The target is an Ead/Ea22-like family protein from the Citrobacter freundii complex, possibly a single domain of it. Its binding site combines hydrophobic helical surface, flanking charges and neighbouring strands.

Target sequence: MTALNKQALRDRYSPQPVPKCHICGSVMTIARASAGAVVYACSGCTYDDNGAHYAPGRSLGDDHYSASRVTIFESGDPEVLALLDELEATKHTAAVDHEAACSLVEENEELKRRIAELEARTVVVKQFDDFQIVHYGGSEDYAKGYIDCQNNYNKALTAAGFGVKGE

Starting minibinder, 63 residues: SVARLRREIRIFKRVFGDLVGAARAASRGSEEAERIAAEIQRVNRALSRLERELDRAEREERQ

The binder's first helix lies along target Leu9, Tyr13, Phe73, Val80 and Leu83, while its second brings acidic side chains to target Arg12. All structures here are predicted, and every binding outcome is inferred from them rather than measured. Each mutant alters the binder and is compared with the baseline, the best design so far, which stays unless outperformed.

Mutating alanine 22 to leucine and serine 27 to valine leaves the predicted hold on the target looser. Binder Ala22 sits against target Thr71 and Phe73, while loop residue Ser27 grazes target Ser66 and Arg69. Leucine may crowd a small space, but the mutant cannot be placed reliably enough to check.

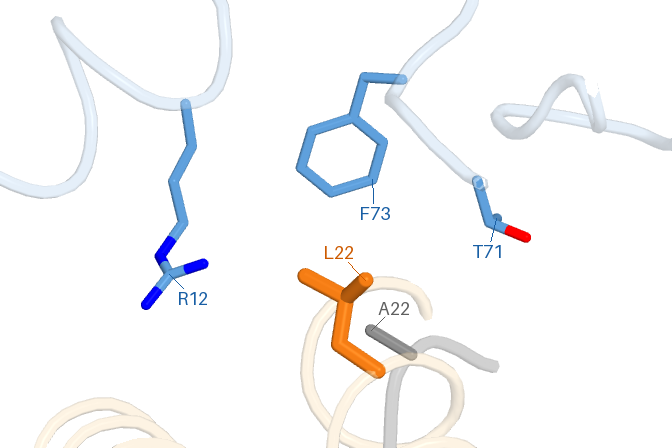
Alanine 22 to leucine, with the old side chain gray, the new one orange, and target Arg12, Thr71 and Phe73 blue. In every panel, a dashed line is a polar contact in that particular model; the text goes by what most predictions agree on, which may be fewer bonds.

With arginine 14 changed to glycine and isoleucine 36 to valine, the baseline is expected to remain much the better binder. Binder Arg14 forms salt bridges with target Asp77 and Glu79, and Ile36 brushes target Arg12. Glycine cannot pair with those acids and may also destabilize the helix.

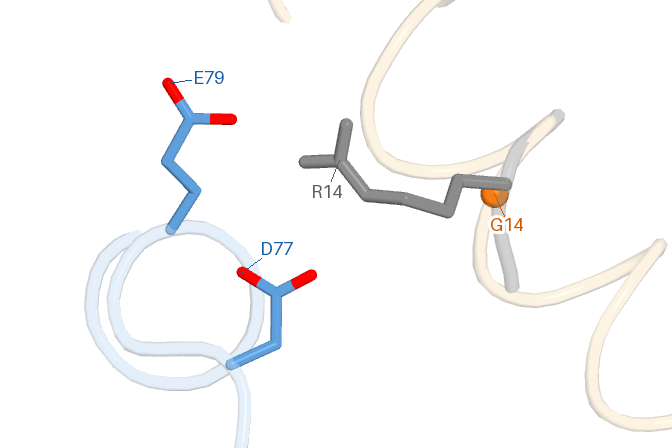
Arginine 14 to glycine, overlaid on the earlier pose beside target Asp77 and Glu79.

Upon mutation of alanine 22 to isoleucine and glutamate 32 to glutamine, the complex is predicted to form less readily. No dependable arrangement emerges. Neutral glutamine cannot keep binder Glu32's salt bridge to target Arg12, and branched isoleucine may fit poorly beside target Phe73.

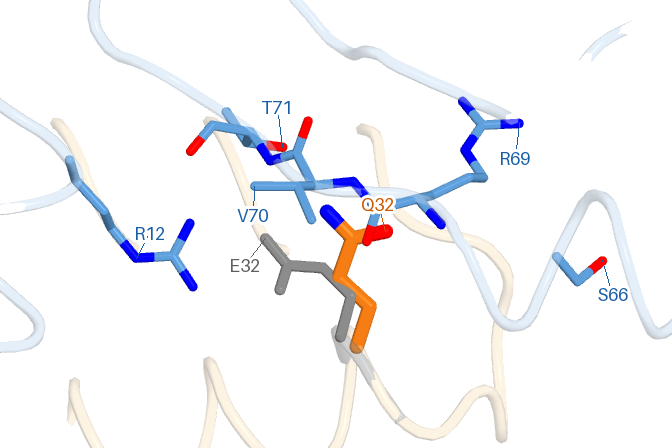
Glutamate 32 to glutamine, overlaid on the earlier pose beside target Arg12, Arg69, Val70 and Thr71.

Changing valine 15 to leucine and glutamate 32 to glutamine is expected to weaken the complex greatly. Binder Val15 nestles among target Leu9, Tyr13 and Val80. A longer side chain may not fit there, compounding the loss of charge near target Arg12.

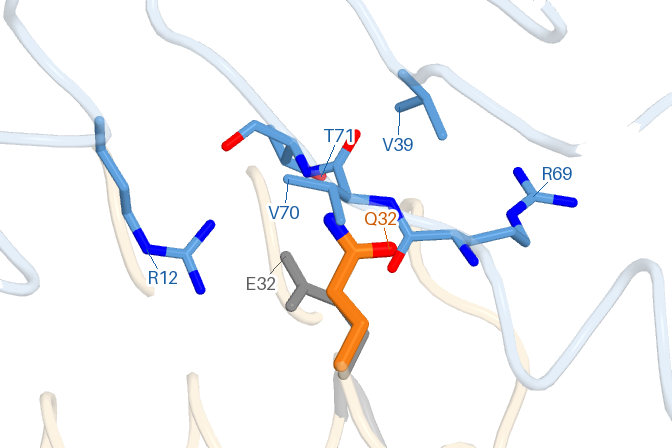
Glutamate 32 to glutamine, overlaid on the earlier pose near target Arg12, Val39 and Thr71.

If arginine 42 goes to asparagine and valine 43 to glycine, predicted binding is severely compromised. Binder Arg42 rests on target Leu4, and Val43 skims target Leu4 and Leu9. Both replacements are shorter and less suited to helices, so packing and helix stability may both suffer.

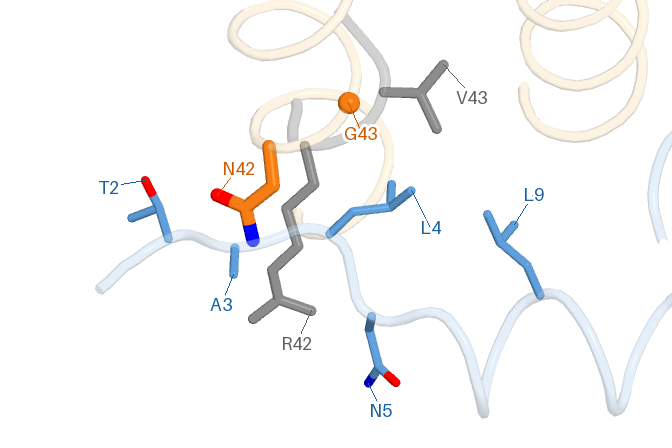
Arginine 42 to asparagine and valine 43 to glycine, overlaid on the earlier pose near target Leu4 and Leu9.

Mutating valine 15 to isoleucine and aspartate 18 to arginine leaves the modelled grip far looser, with no trustworthy placement. Binder Asp18 hydrogen-bonds to target Tyr13 and lies against target Phe73. Long, positive arginine probably disrupts that fit, while isoleucine adds bulk beside the same tyrosine.

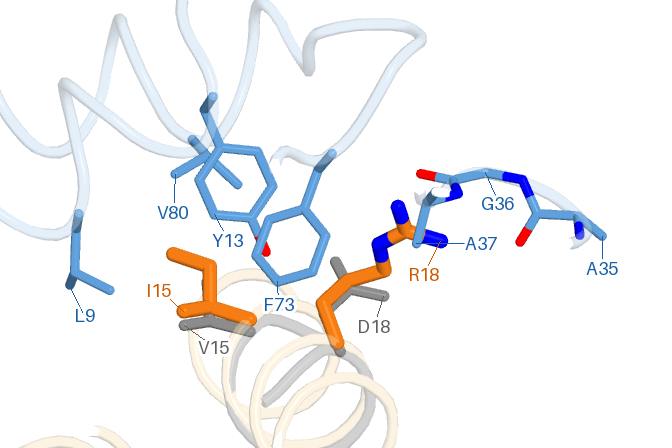
Valine 15 to isoleucine and aspartate 18 to arginine, overlaid on the earlier pose near target Tyr13, Phe73 and Val80.

With arginine 10 changed to serine and valine 15 to leucine, the baseline is predicted to bind far better than the mutant. Serine gives up binder Arg10's salt bridge to target Glu79. Leucine may again crowd position 15, though the two effects cannot be separated.

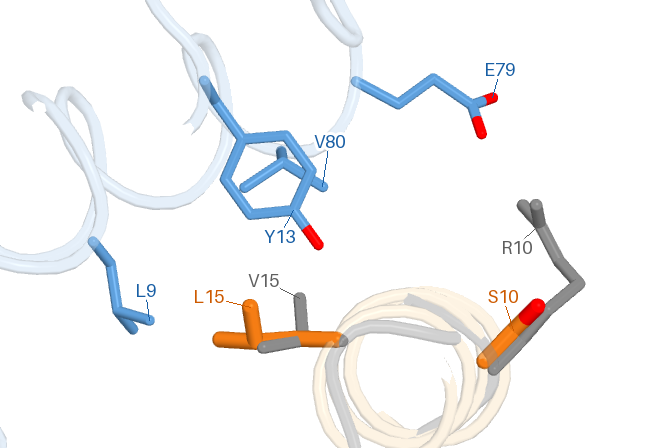
Arginine 10 to serine and valine 15 to leucine, overlaid on the earlier pose near target Leu9, Tyr13 and Glu79.

Upon mutation of glutamate 8 to glutamine and alanine 25 to leucine, the complex is predicted to form more readily. Binder Gln8 keeps the contact with target Leu83 and replaces a like-charge encounter with target Glu86 with a hydrogen bond. Where binder Ala25 hardly reaches the strands, Leu25 lies against target Arg32, Ser34, Ala37 and Val39. Relieved repulsion and added burial plausibly both help, and both mutations enter the baseline.

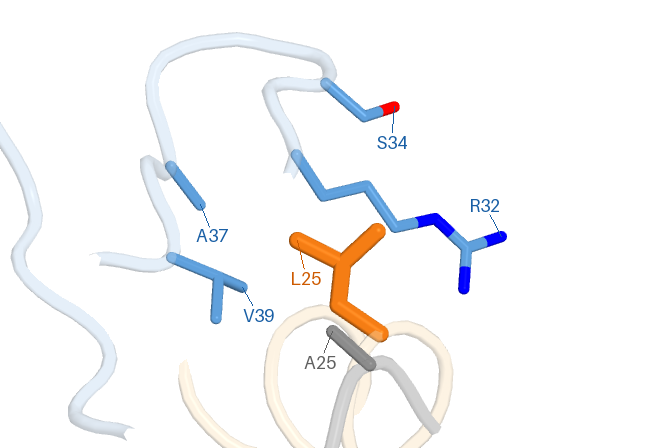
Alanine 25 to leucine, with target Arg32, Ser34, Ala37 and Val39.

Changing glutamate 32 to aspartate and arginine 35 to histidine is expected to strengthen the complex. The shorter acid retains the salt bridge to target Arg12, packing against Arg69 and Val70, and hydrogen bonds to Thr71. Binder His35 loses arginine's hydrogen bond to the target Arg69 backbone but, being mostly neutral, probably eases repulsion from Arg12. Nearby, binder Leu25 gains target Ala33, binder Ser27 engages target Tyr65 and Arg69, and binder Ala22 leaves target Thr71. This mutant becomes the baseline.

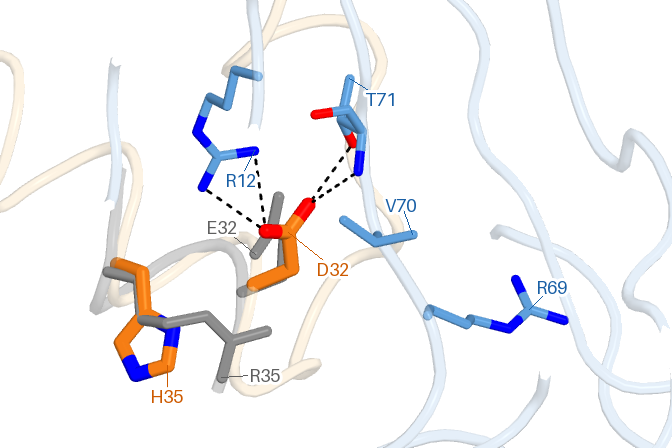
Glutamate 32 to aspartate and arginine 35 to histidine, with target Arg12, Arg69, Val70 and Thr71.

If alanine 22 goes to isoleucine and glutamate 39 to alanine, computed binding suffers badly. Alanine removes binder Glu39's salt bridge to target Arg12, and isoleucine adds bulk against target Phe73. Either could explain why the mutant finds no convincing position.

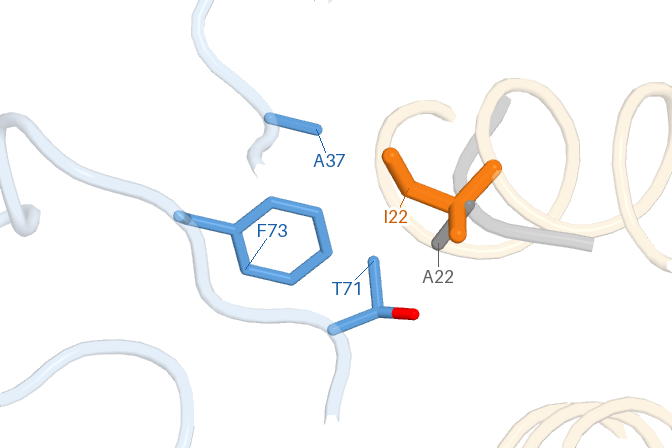
Alanine 22 to isoleucine, overlaid on the earlier pose beside target Ala37, Thr71 and Phe73.

Mutating leucine 19 to phenylalanine and arginine 42 to tyrosine leaves the predicted hold much looser. Binder Phe19 keeps target Leu9 and Phe73 and adds Arg12 and Tyr13, while binder Tyr42 trades target Ala3 and Leu4 for Asn5 and Leu9. However, binder Phe12 loses target Leu4 and binder Val15 loses target Leu9, suggesting that the new rings displace existing packing.

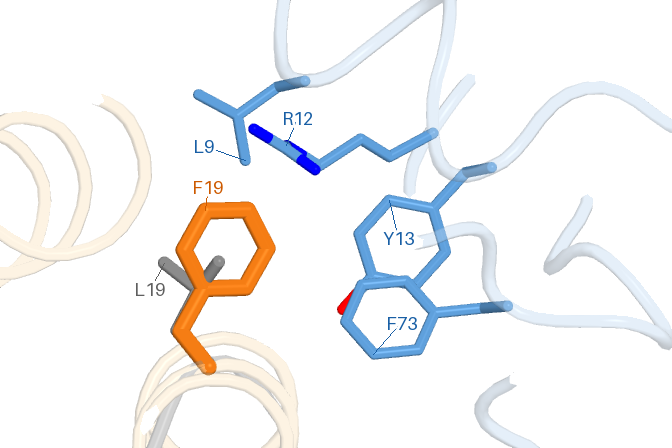
Leucine 19 to phenylalanine, with target Leu9, Arg12, Tyr13 and Phe73.

With aspartate 32 changed to glutamate and isoleucine 36 to leucine, the baseline is expected to stay far ahead. Both positions still contact target Arg12, but one hydrogen bond to target Thr71 disappears. Binder Leu25 also loses target Ala33 and Ala37, and binder Ser27 loses target Tyr65. These conservative swaps may therefore shift how the binder sits.

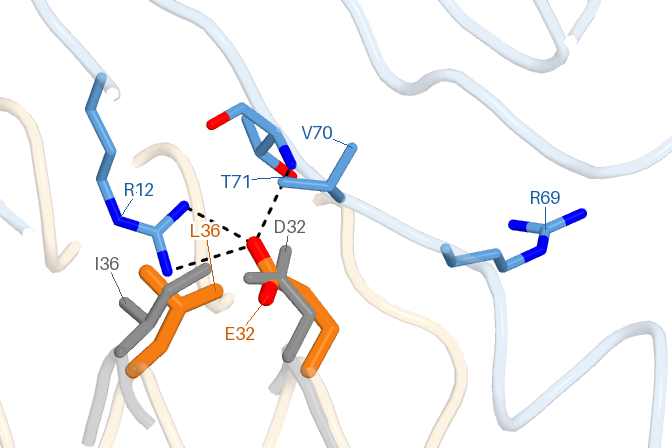
Aspartate 32 to glutamate and isoleucine 36 to leucine, with target Arg12, Arg69, Val70 and Thr71.

Upon mutation of alanine 22 to tyrosine and leucine 25 to methionine, the modelled complex forms far less readily. Binder Tyr22 reaches target Arg12 as well as Phe73, but Met25 keeps only target Ala37 from leucine's broad patch. Binder Val15, Asp18 and Ser27 also shed contacts, as though the ring props the surfaces apart.

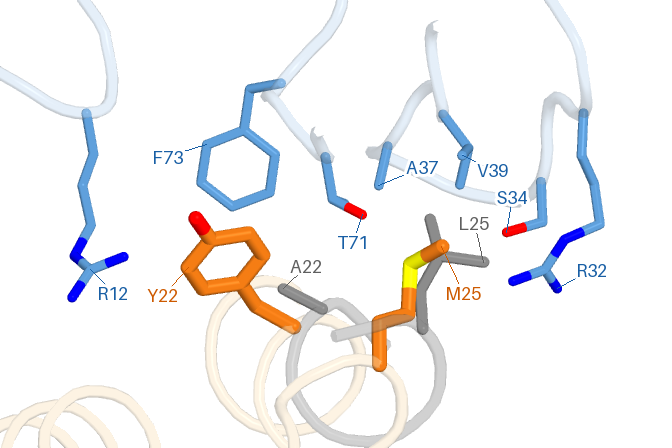
Alanine 22 to tyrosine and leucine 25 to methionine, with target Arg12, Ala37, Val39 and Phe73.

Changing phenylalanine 12 to leucine and aspartate 32 to glutamate is expected to weaken the complex sharply. Binder Phe12 spans target Leu4, Leu83 and Leu87, whereas the smaller leucine reaches only Leu83. Glutamate again comes with lost contacts to target Ala33 and Tyr65. New packing of binder Val43 and Ala46 against target Leu4 apparently fails to compensate.

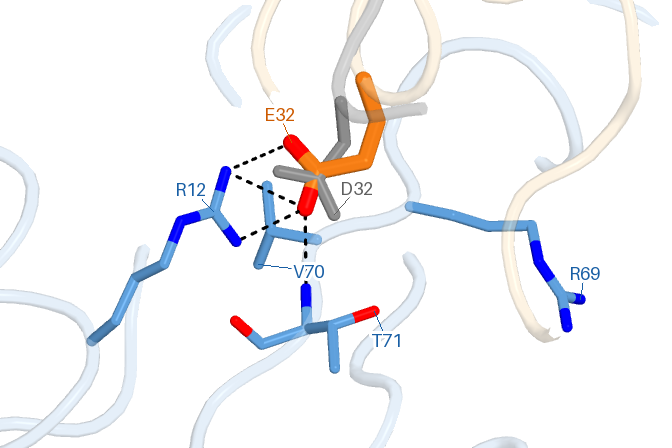
Aspartate 32 to glutamate, with target Arg12, Arg69, Val70 and Thr71.

If alanine 22 goes to lysine and glutamate 39 to glutamine, predicted binding is heavily impaired. The mutant's placement is uncertain, but charge offers a likely reason: target Arg12 loses an acidic partner, and a long, positive side chain arrives nearby at target Phe73.

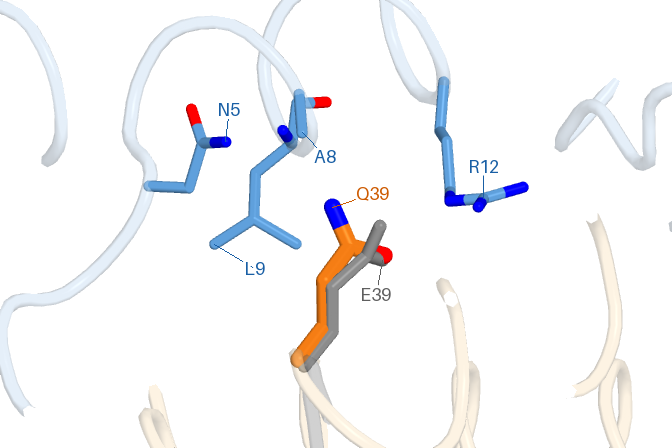
Glutamate 39 to glutamine, overlaid on the earlier pose beside target Asn5, Ala8, Leu9 and Arg12.

Mutating arginine 42 to phenylalanine and arginine 45 to glutamate leaves the computed hold looser. Binder Phe42 exchanges target Ala3 and Leu4 for Asn5, Lys6 and Leu9, and binder Glu45 loses arginine's faint contact with the target's N-terminus. As in the tyrosine 42 mutant, binder Phe12 parts from target Leu4, so a ring here may disturb that packing.

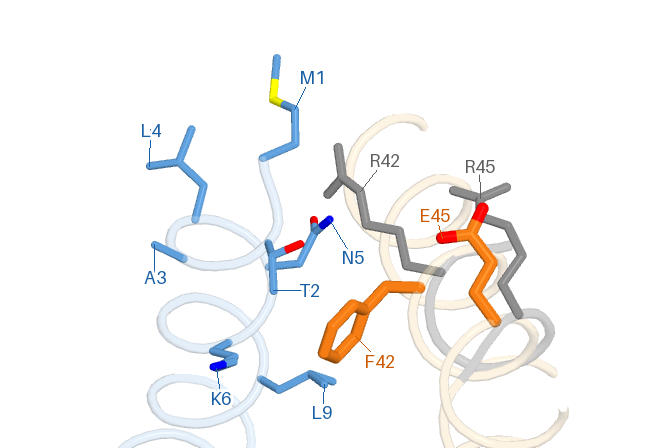
Arginine 42 to phenylalanine and arginine 45 to glutamate, with target Thr2, Leu4, Asn5, Lys6 and Leu9.

With leucine 19 changed to arginine and aspartate 32 to glutamate, the baseline is predicted to be by far the better binder. No reliable complex emerges. Binder Leu19 lies against target Leu9 and Phe73, where burying a charge is probably costly, and the longer acid may contribute too.

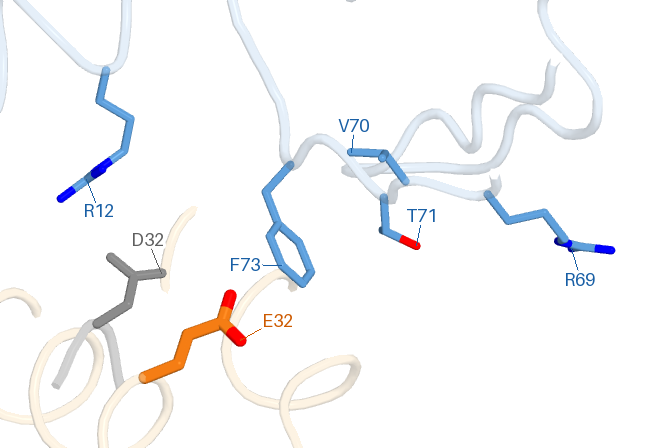
Aspartate 32 to glutamate, with target Arg12, Arg69, Thr71 and Phe73.

The best design overall carries glutamate 8 to glutamine, alanine 25 to leucine, glutamate 32 to aspartate and arginine 35 to histidine. It is predicted to bind far better than the starting design, with a confidently modelled interface.

Final sequence: SVARLRRQIRIFKRVFGDLVGAARLASRGSEDAEHIAAEIQRVNRALSRLERELDRAEREERQ

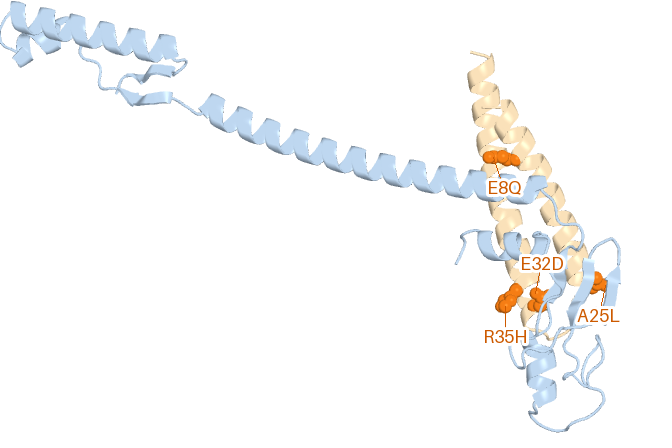
The final complex, with the target pale blue, the binder pale orange and the mutated side chains as orange spheres.

The predictions favor a closely fitted hydrophobic face built from binder Ile11, an aromatic Phe12, a compact Val15, Leu19 and a small Ala22, extended by Leu25 onto the target's strands. Around it they favor complementary polar groups. Binder Arg7, Arg10 and Arg14 meet the target's acidic Asp77, Glu79 and Glu86, while binder Gln8 and Asp18 hydrogen-bond to target Glu86 and Tyr13, respectively. Target Arg12 appears best served by a short acid at binder position 32, glutamate at 39 and a largely neutral residue at 35.

Because the mutations come in pairs, each residue's share remains an inference. Within that limit, the predictions argue against extra bulk at binder positions 15, 19 and 22, rings at 42, glycine in the helices, positive charge in the hydrophobic face and the removal of salt bridges. Added bulk appears useful where it reaches uncovered target surface without dislodging existing contacts.